The target is a MarR family DNA-binding transcriptional regulator from Clostridia.

Target sequence: MDKVQALNELWHIVGMRMKSEMCSGKYPAILSISMIELSILETVERYPNCMMKKVSELLGLPKSTLTSAAKRLEAKGYLRRSQSDSDKRAYNLELTEWGAQAQTEHREIEKSIFENLLQQLNTEETSIFLELFTKAVN

Starting minibinder sequence: SELEKILAELEAGIEETEKEYEEVVENYDDEEPEVMKILSSLTETNNGLQIAKAKVQAAIAAQ

All the structures and binding effects here are computed predictions, and nothing has been measured.

Q: The first candidate is Glu44Arg, in the binder's second helix, where Glu44 forms a salt bridge with target Arg80. If the starting design, our initial reference, acquires this substitution, which way would binding move?

A: Downward, the prediction says. Arg44 finds no stable partner, and new contacts elsewhere, including a hydrogen bond from binder Asn47 to target Thr96, do not compensate. The likely cause is that an attraction between opposite charges gives way to neighboring positive charges. The reference keeps Glu44.

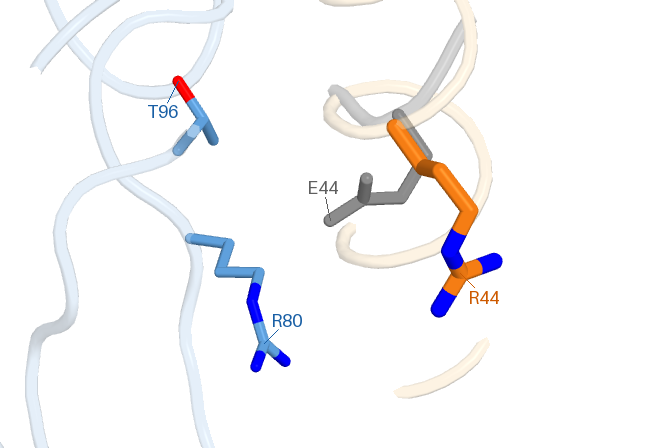
Glu44Arg near target Arg80 and Thr96, with the old side chain in gray, the new one in orange and target residues in blue. Here and below, any dashes link polar atoms that lie close in one sampled model; only those that persist from model to model count as bonds in the text.

Q: On the same helix, binder Asn46 hydrogen-bonds to the backbone of target Ala75 and rests against Lys76 and Gly77. Gain, loss or no change from Asn46Met?

A: A predicted gain, and this candidate becomes the reference. Met46 gives up the hydrogen bond but still covers target Lys76 and Gly77. A flexible, nonpolar chain plausibly suits the surface formed by a glycine and the hydrocarbon stem of a lysine. Elsewhere, binder Glu18 shifts from target Lys76 to Ala75, while binder Val25 and Met36 pick up target Lys71 and Tyr91, respectively.

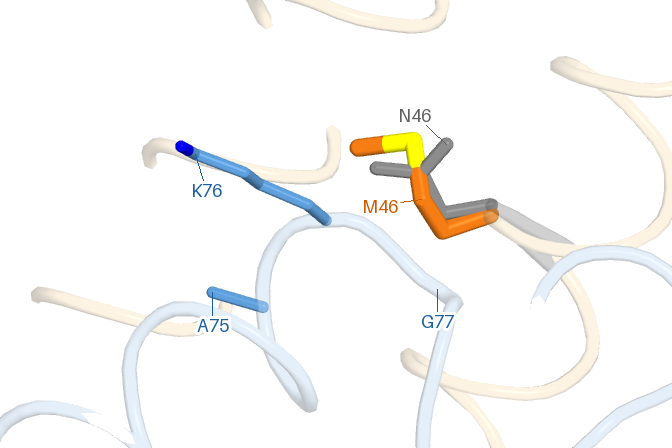
Asn46Met beside target Ala75, Lys76 and Gly77.

Q: In the binder's loop, Asp30 forms salt bridges with target Lys71 and Arg81, and its backbone hydrogen-bonds to that arginine. Should Asp30Ser be considered a gain-of-binding variant?

A: No, it is predicted to lose a great deal of binding. Ser30 manages only a hydrogen bond to target Lys71. Binder Asp29 also loses its salt bridge, and some first-helix packing disappears. The negative charge probably helps anchor the loop between the target's basic side chains, and Asp30 stays.

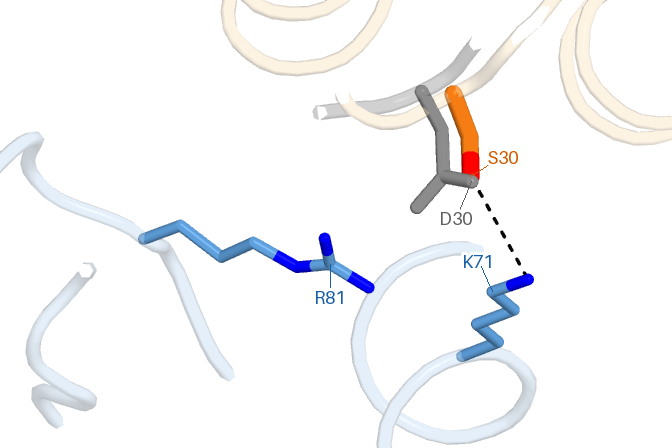
Asp30Ser with target Lys71 and Arg81.

Q: Next door in the loop, binder Asp29 pairs with the positive charge of target Arg89. Does Asp29Glu make this a weaker binder?

A: No, predicted binding is about the same, and the reference stands. Glu29 has no lasting contact with the target, and binder Glu31 loses its own salt bridge to target Arg89. These particular charge pairs seem to contribute little.

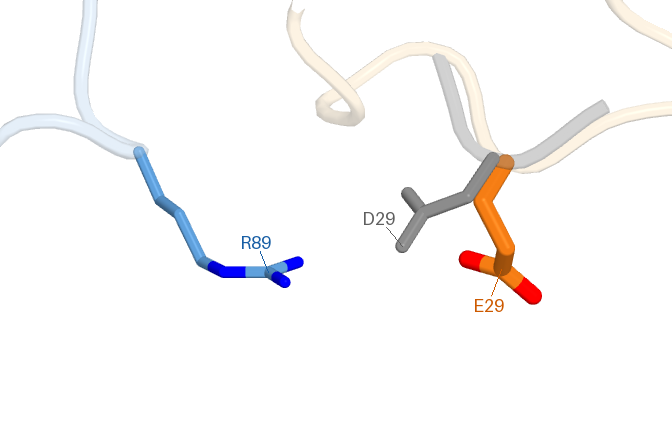
Asp29Glu near target Arg89.

Q: Asp29Gly removes the side chain that pairs with target Arg89 altogether. If the reference takes this substitution, where would binding go?

A: Sharply downward in the prediction, so Asp29 remains. The salt bridge goes, as does the contact between binder Val25 and target Lys71. Since glutamate loses the same bridge harmlessly, a better explanation may be that glycine makes the loop too flexible, or that the loop benefits from negative charge here even without a fixed partner.

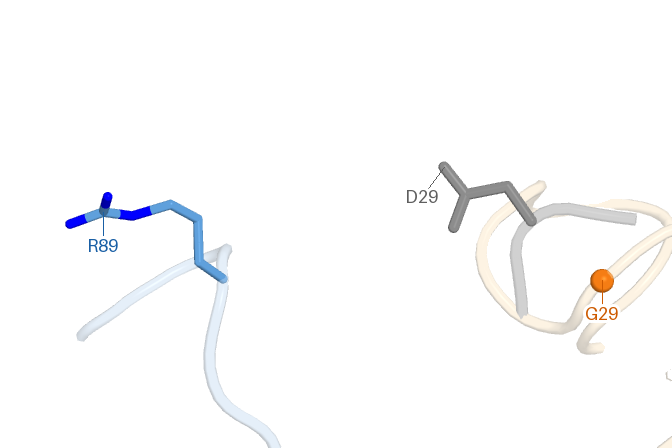
Asp29Gly near target Arg89.

Q: Binder Asp29 reaches target Arg89, while binder Met46 lies over target Lys76 and Gly77. Gain, loss or no change from trimming both, with Asp29Gly/Met46Ala?

A: A large predicted loss, and neither substitution is kept. This candidate cannot be placed on the target with any confidence, so there are no new contacts to interpret. Asp29Gly is already very damaging alone, which leaves the effect of Met46Ala unknown.

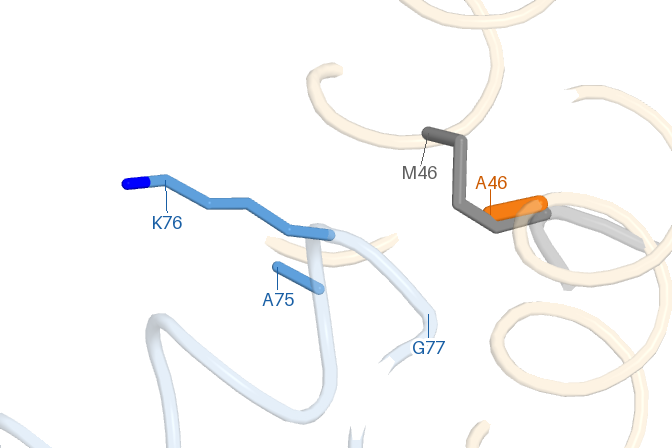
Met46Ala with target Ala75, Lys76 and Gly77, shown by laying the candidate onto the reference's pose.

Q: Asp30Glu lengthens the binder side chain that bridges target Lys71 and Arg81, with no change in charge. Should it count as a gain-of-binding variant?

A: No, it loses predicted binding and is set aside. Glu30 touches target Lys71 and keeps that salt bridge, but lets go of Arg81. Binder Glu18, Val25 and Asp29 lose contacts too. Charge alone is apparently not enough, and the shorter reach of aspartate seems to fit this site better.

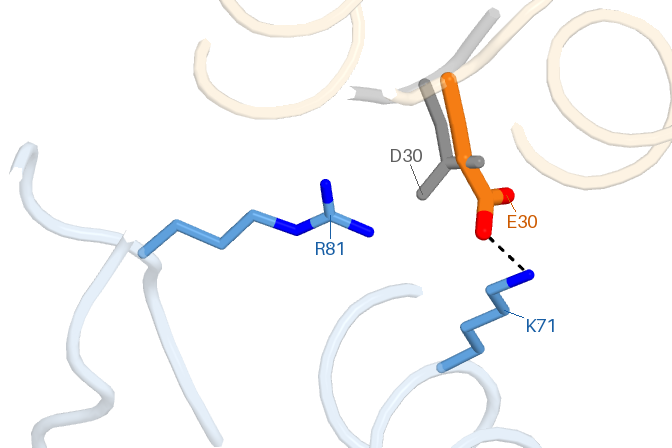
Asp30Glu with target Lys71 and Arg81.

Q: Tyr21, in the binder's first helix, hydrogen-bonds to target Glu74 and leans on both Glu74 and Ala75. Binder Met36, in the second helix, touches target Tyr91. Does Tyr21Arg/Met36Trp weaken the binder?

A: Yes, it is predicted to be weaker, and the reference is unchanged. Trp36 spreads across target Arg81, Ser82, Gln83 and Tyr91, but binder Arg21 retains only target Ala75, and contacts from binder Glu18, Val25 and Asp29 fall away. Losing the tyrosine may be the cost, or the bulky tryptophan may displace its neighbors. This candidate cannot separate the two.

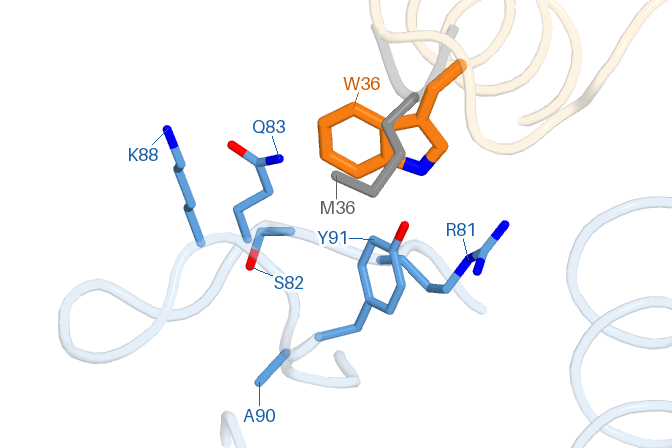
Met36Trp among target Arg81, Ser82, Gln83, Lys88, Ala90 and Tyr91.

Q: Glu32 in the binder's loop forms a salt bridge with target Arg89, and Ile51 in its second helix sits against target Glu97. Suppose the reference acquires Glu32Ala/Ile51Val: which way would binding move?

A: Probably nowhere, as the prediction stays about flat. Ala32 only grazes target Arg89, while binder Val51 touches target Glu97 and Trp98. Either both substitutions matter little or their effects cancel. Neither is carried forward.

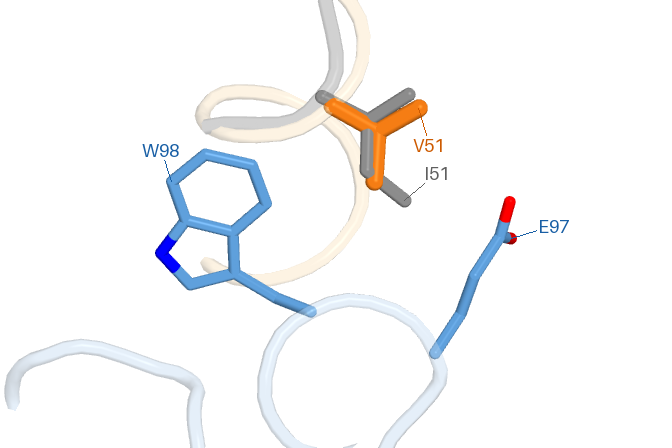
Ile51Val beside target Glu97 and Trp98.

Q: Glu22, in the binder's first helix, has no consistent contact with the target. Gain, loss or no change from Glu22Tyr?

A: A gain in predicted binding, making this the new reference. Tyr22 settles against target Ala75, whose small nonpolar side chain is a reasonable partner for an aromatic ring. The benefit probably comes from bringing an idle position into the interface. Binder Pro33 and Met36 also gain contacts, with target Lys88 and Arg89, respectively.

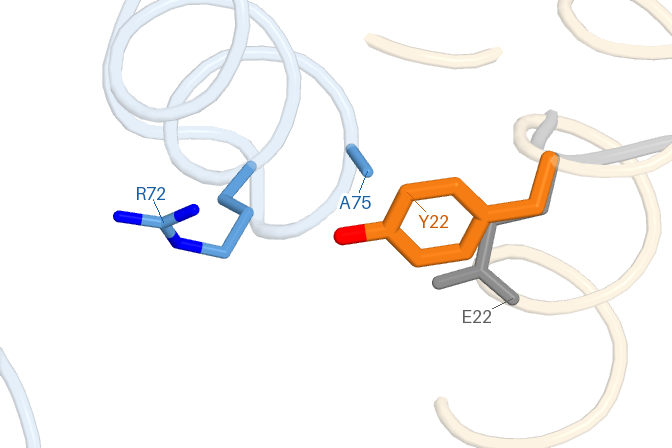
Glu22Tyr with target Arg72 and Ala75.

Q: In this reference, binder Glu31 forms a salt bridge from the loop to target Arg89, and binder Ile51 touches target Glu97 and Trp98. Should Glu31Leu/Ile51Met be considered a gain-of-binding variant?

A: Yes, it gains predicted binding, and both substitutions enter the reference. Leu31 nestles against target Arg89 and Tyr91, although binder Met36 loses touch with that arginine. Met51 keeps the partners that isoleucine had. The changed contacts point toward the leucine, but this pair alone cannot assign the credit.

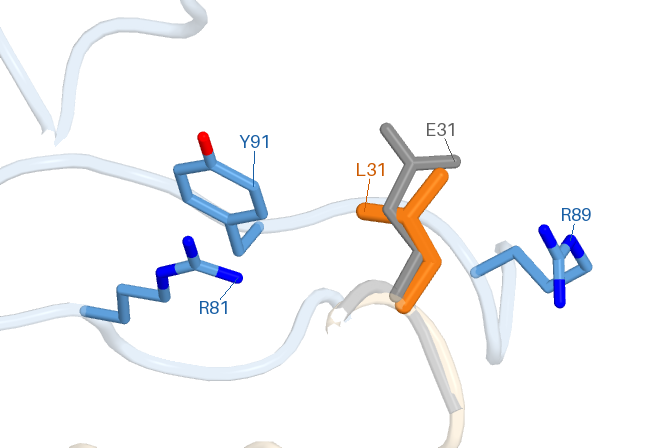
Glu31Leu with target Arg81, Arg89 and Tyr91.

Q: Leu31Glu replaces the leucine lying against target Arg89 and Tyr91 with the original glutamate, leaving binder Met51 in place. Does it make a weaker binder?

A: Yes, weaker by prediction, so Leu31 stays. Glu31 recovers the salt bridge to target Arg89 but does not touch Tyr91. Binder Met36 regains target Arg89, while binder Val25 loses target Lys71. Nonpolar packing against the tyrosine and arginine appears to be worth more here than a charge pair.

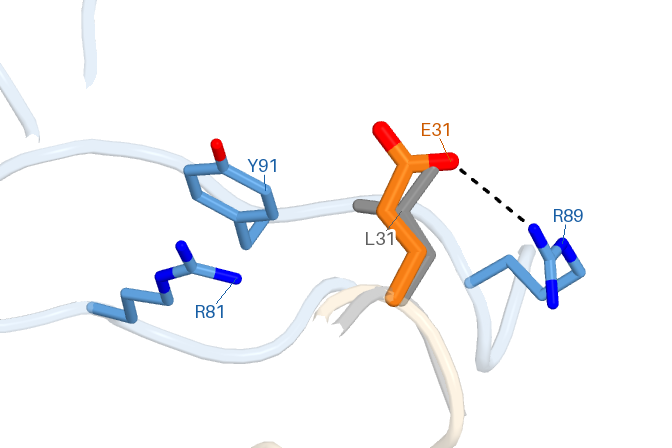
Leu31Glu with target Arg81, Arg89 and Tyr91.

Q: The complementary reversal is Met51Ile, where the binder's methionine contacts target Glu97 and Trp98. If the reference takes it, in which direction would binding move?

A: Most likely neither, since predicted binding holds about level. Ile51 touches the same target residues. Together, the reversals indicate that Leu31 accounts for the pair's predicted gain. The reference carries on with Met51.

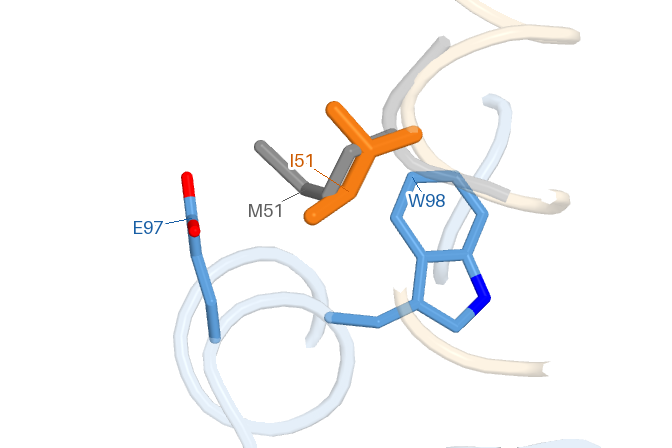
Met51Ile beside target Glu97 and Trp98.

Q: Pro33 sits at the start of the binder's second helix, against target Gln83. Gain, loss or no change from Pro33Glu?

A: Essentially no change is predicted, and Pro33 is retained. Glu33 hardly reaches target Gln83, and binder Glu32 loses its salt bridge to target Arg89. Neither contact looks essential, in line with the neutral result for the candidate containing Glu32Ala.

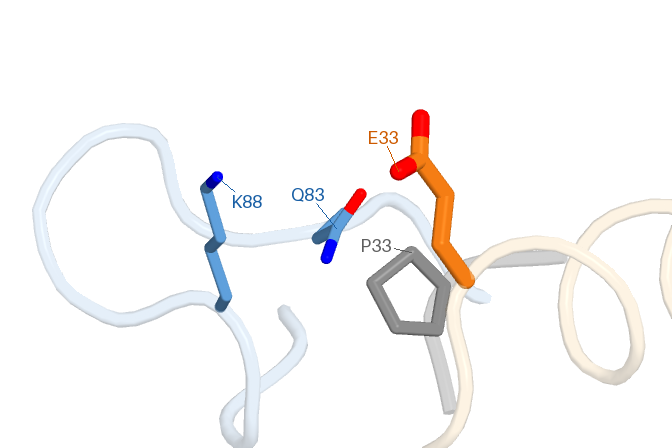
Pro33Glu near target Gln83 and Lys88.

Q: Met46Phe puts an aromatic ring where the binder's methionine covers target Lys76 and Gly77. Is this a gain-of-binding variant?

A: No, predicted binding falls steeply, and the candidate is dropped. Phe46 touches target Ala75 as well as Lys76 and Gly77, so the contacts alone do not explain the loss. A broad, rigid ring may fit poorly so near the target's backbone, where methionine can bend.

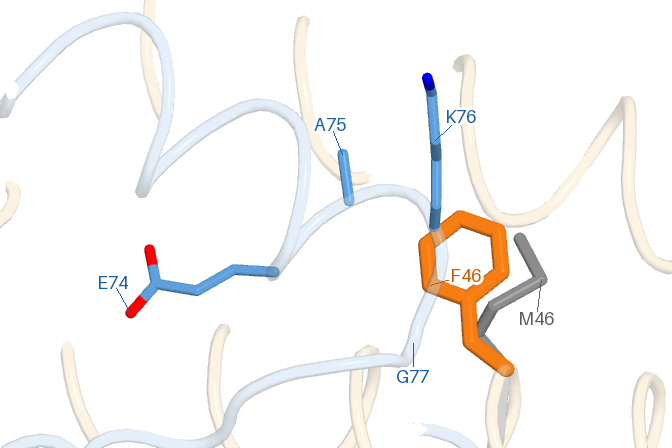
Met46Phe with target Glu74, Ala75, Lys76 and Gly77.

Q: Met46Arg swaps the same methionine, over target Lys76 and Gly77, for a long, positively charged side chain. Does it weaken the binder?

A: Yes, it is predicted to be far weaker. Arg46 keeps the packing and adds hydrogen bonds to the backbone of target Ala75 and Lys76, while binder Gln50 loses its own bond to that lysine's backbone. Partly burying a positive charge beside a lysine may cost more than the new bonds repay. Met46 stays.

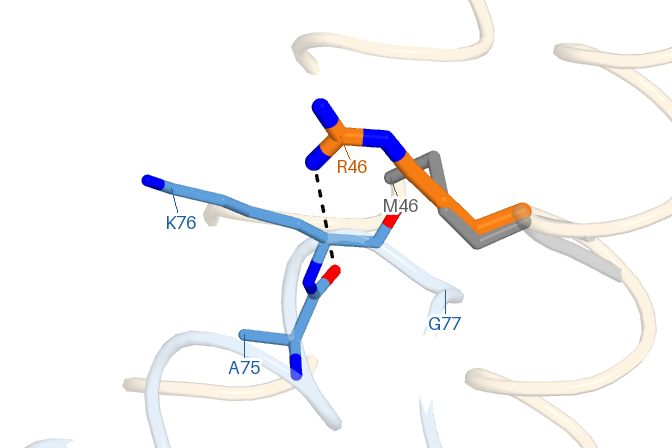
Met46Arg beside target Ala75, Lys76 and Gly77.

Q: Asp30Gln places a neutral amide where the binder's aspartate pairs with target Lys71 and Arg81. Were the reference to acquire it, which way would binding go?

A: Downward, according to the prediction, so it is not adopted. Gln30 hydrogen-bonds to target Arg81 through its backbone and side chain, but the salt bridges are gone, and binder Glu18 and Glu32 lose contacts. Like serine and glutamate, glutamine fails to hold target Lys71 and Arg81 together, which is probably the advantage of aspartate.

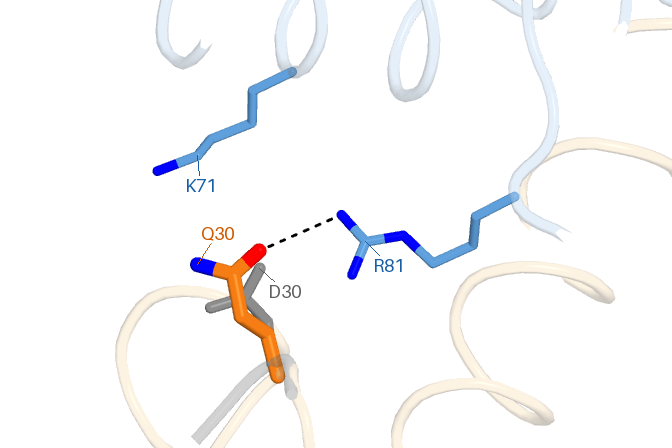
Asp30Gln with target Lys71 and Arg81.

Q: Gln50, in the binder's second helix, hydrogen-bonds to the backbone of target Lys76 and lies against Trp98. Gain, loss or no change from Gln50His?

A: No appreciable change in computed binding, and the reference keeps Gln50. Histidine reproduces both the hydrogen bond and the packing, which likely explains the tolerance. Contacts from binder Val25 to target Lys71 and from binder Met46 to target Gly77 lapse at no evident cost.

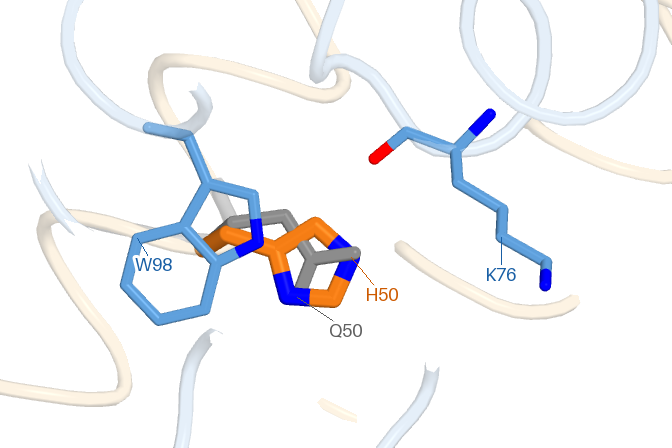
Gln50His with target Lys76 and Trp98.

Q: Binder Glu44 pairs with target Arg80, and binder Met51 rests on target Glu97 and Trp98. Should Glu44Asp/Met51Phe be considered a gain-of-binding variant?

A: No, the predicted effect is about neutral, and the reference stands. Asp44 preserves the salt bridge, while Phe51 keeps methionine's partners and adds target Gln101. Unless the effects offset each other, this suggests that binder position 44 accepts either acid and position 51 has room for a larger side chain.

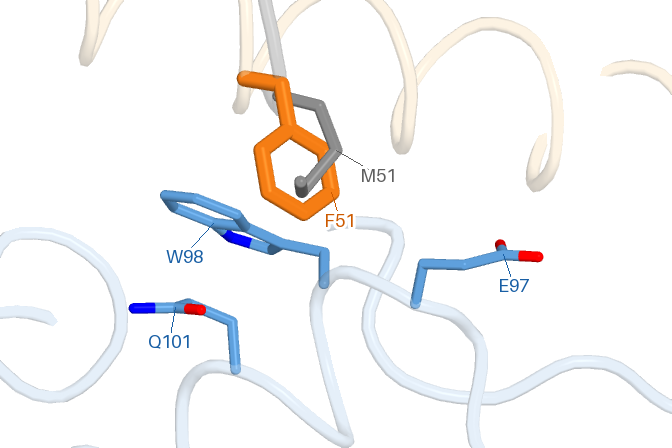
Met51Phe beside target Glu97, Trp98 and Gln101.

The best design overall carries Glu22Tyr/Glu31Leu/Asn46Met/Ile51Met. It is predicted to bind far better than the starting design, and its interface is modelled with confidence.

Final sequence: SELEKILAELEAGIEETEKEYYEVVENYDDLEPEVMKILSSLTETMNGLQMAKAKVQAAIAAQ

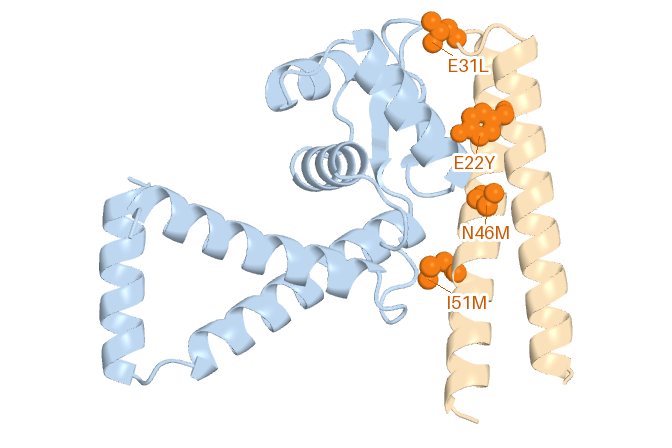
The whole final complex, with the target in pale blue, the binder in pale orange and the side chains that differ from the start as orange spheres.

The predictions favor a binder that combines well-placed acids with nonpolar packing. In the loop, they favor aspartate at position 30, bridging target Lys71 and Arg81, with an acid at 29 and leucine at 31 against target Arg89 and Tyr91. On the binder's first helix, they favor tyrosine at 22 over target Ala75. Binder Tyr21, bonded to target Glu74, seems worth keeping too, although it is only ever changed as part of a pair.

On the binder's second helix, the predictions favor slender, uncharged methionine at 46 over target Lys76 and Gly77, and an acid at 44 facing target Arg80. Binder Thr43 and Asn47 hydrogen-bond to the target's backbone, but their importance is untested. There appears to be more freedom at binder positions 32 and 33, at 50, where histidine can stand in for glutamine, and at 51, which takes several nonpolar side chains.

The predictions argue against glycine at binder position 29, a longer or neutral replacement at 30, arginine at 44, and phenylalanine or arginine at 46. They also caution against judging a substitution by the contacts it adds, since a side chain's shape and charge seem to matter more on this target than how much it touches.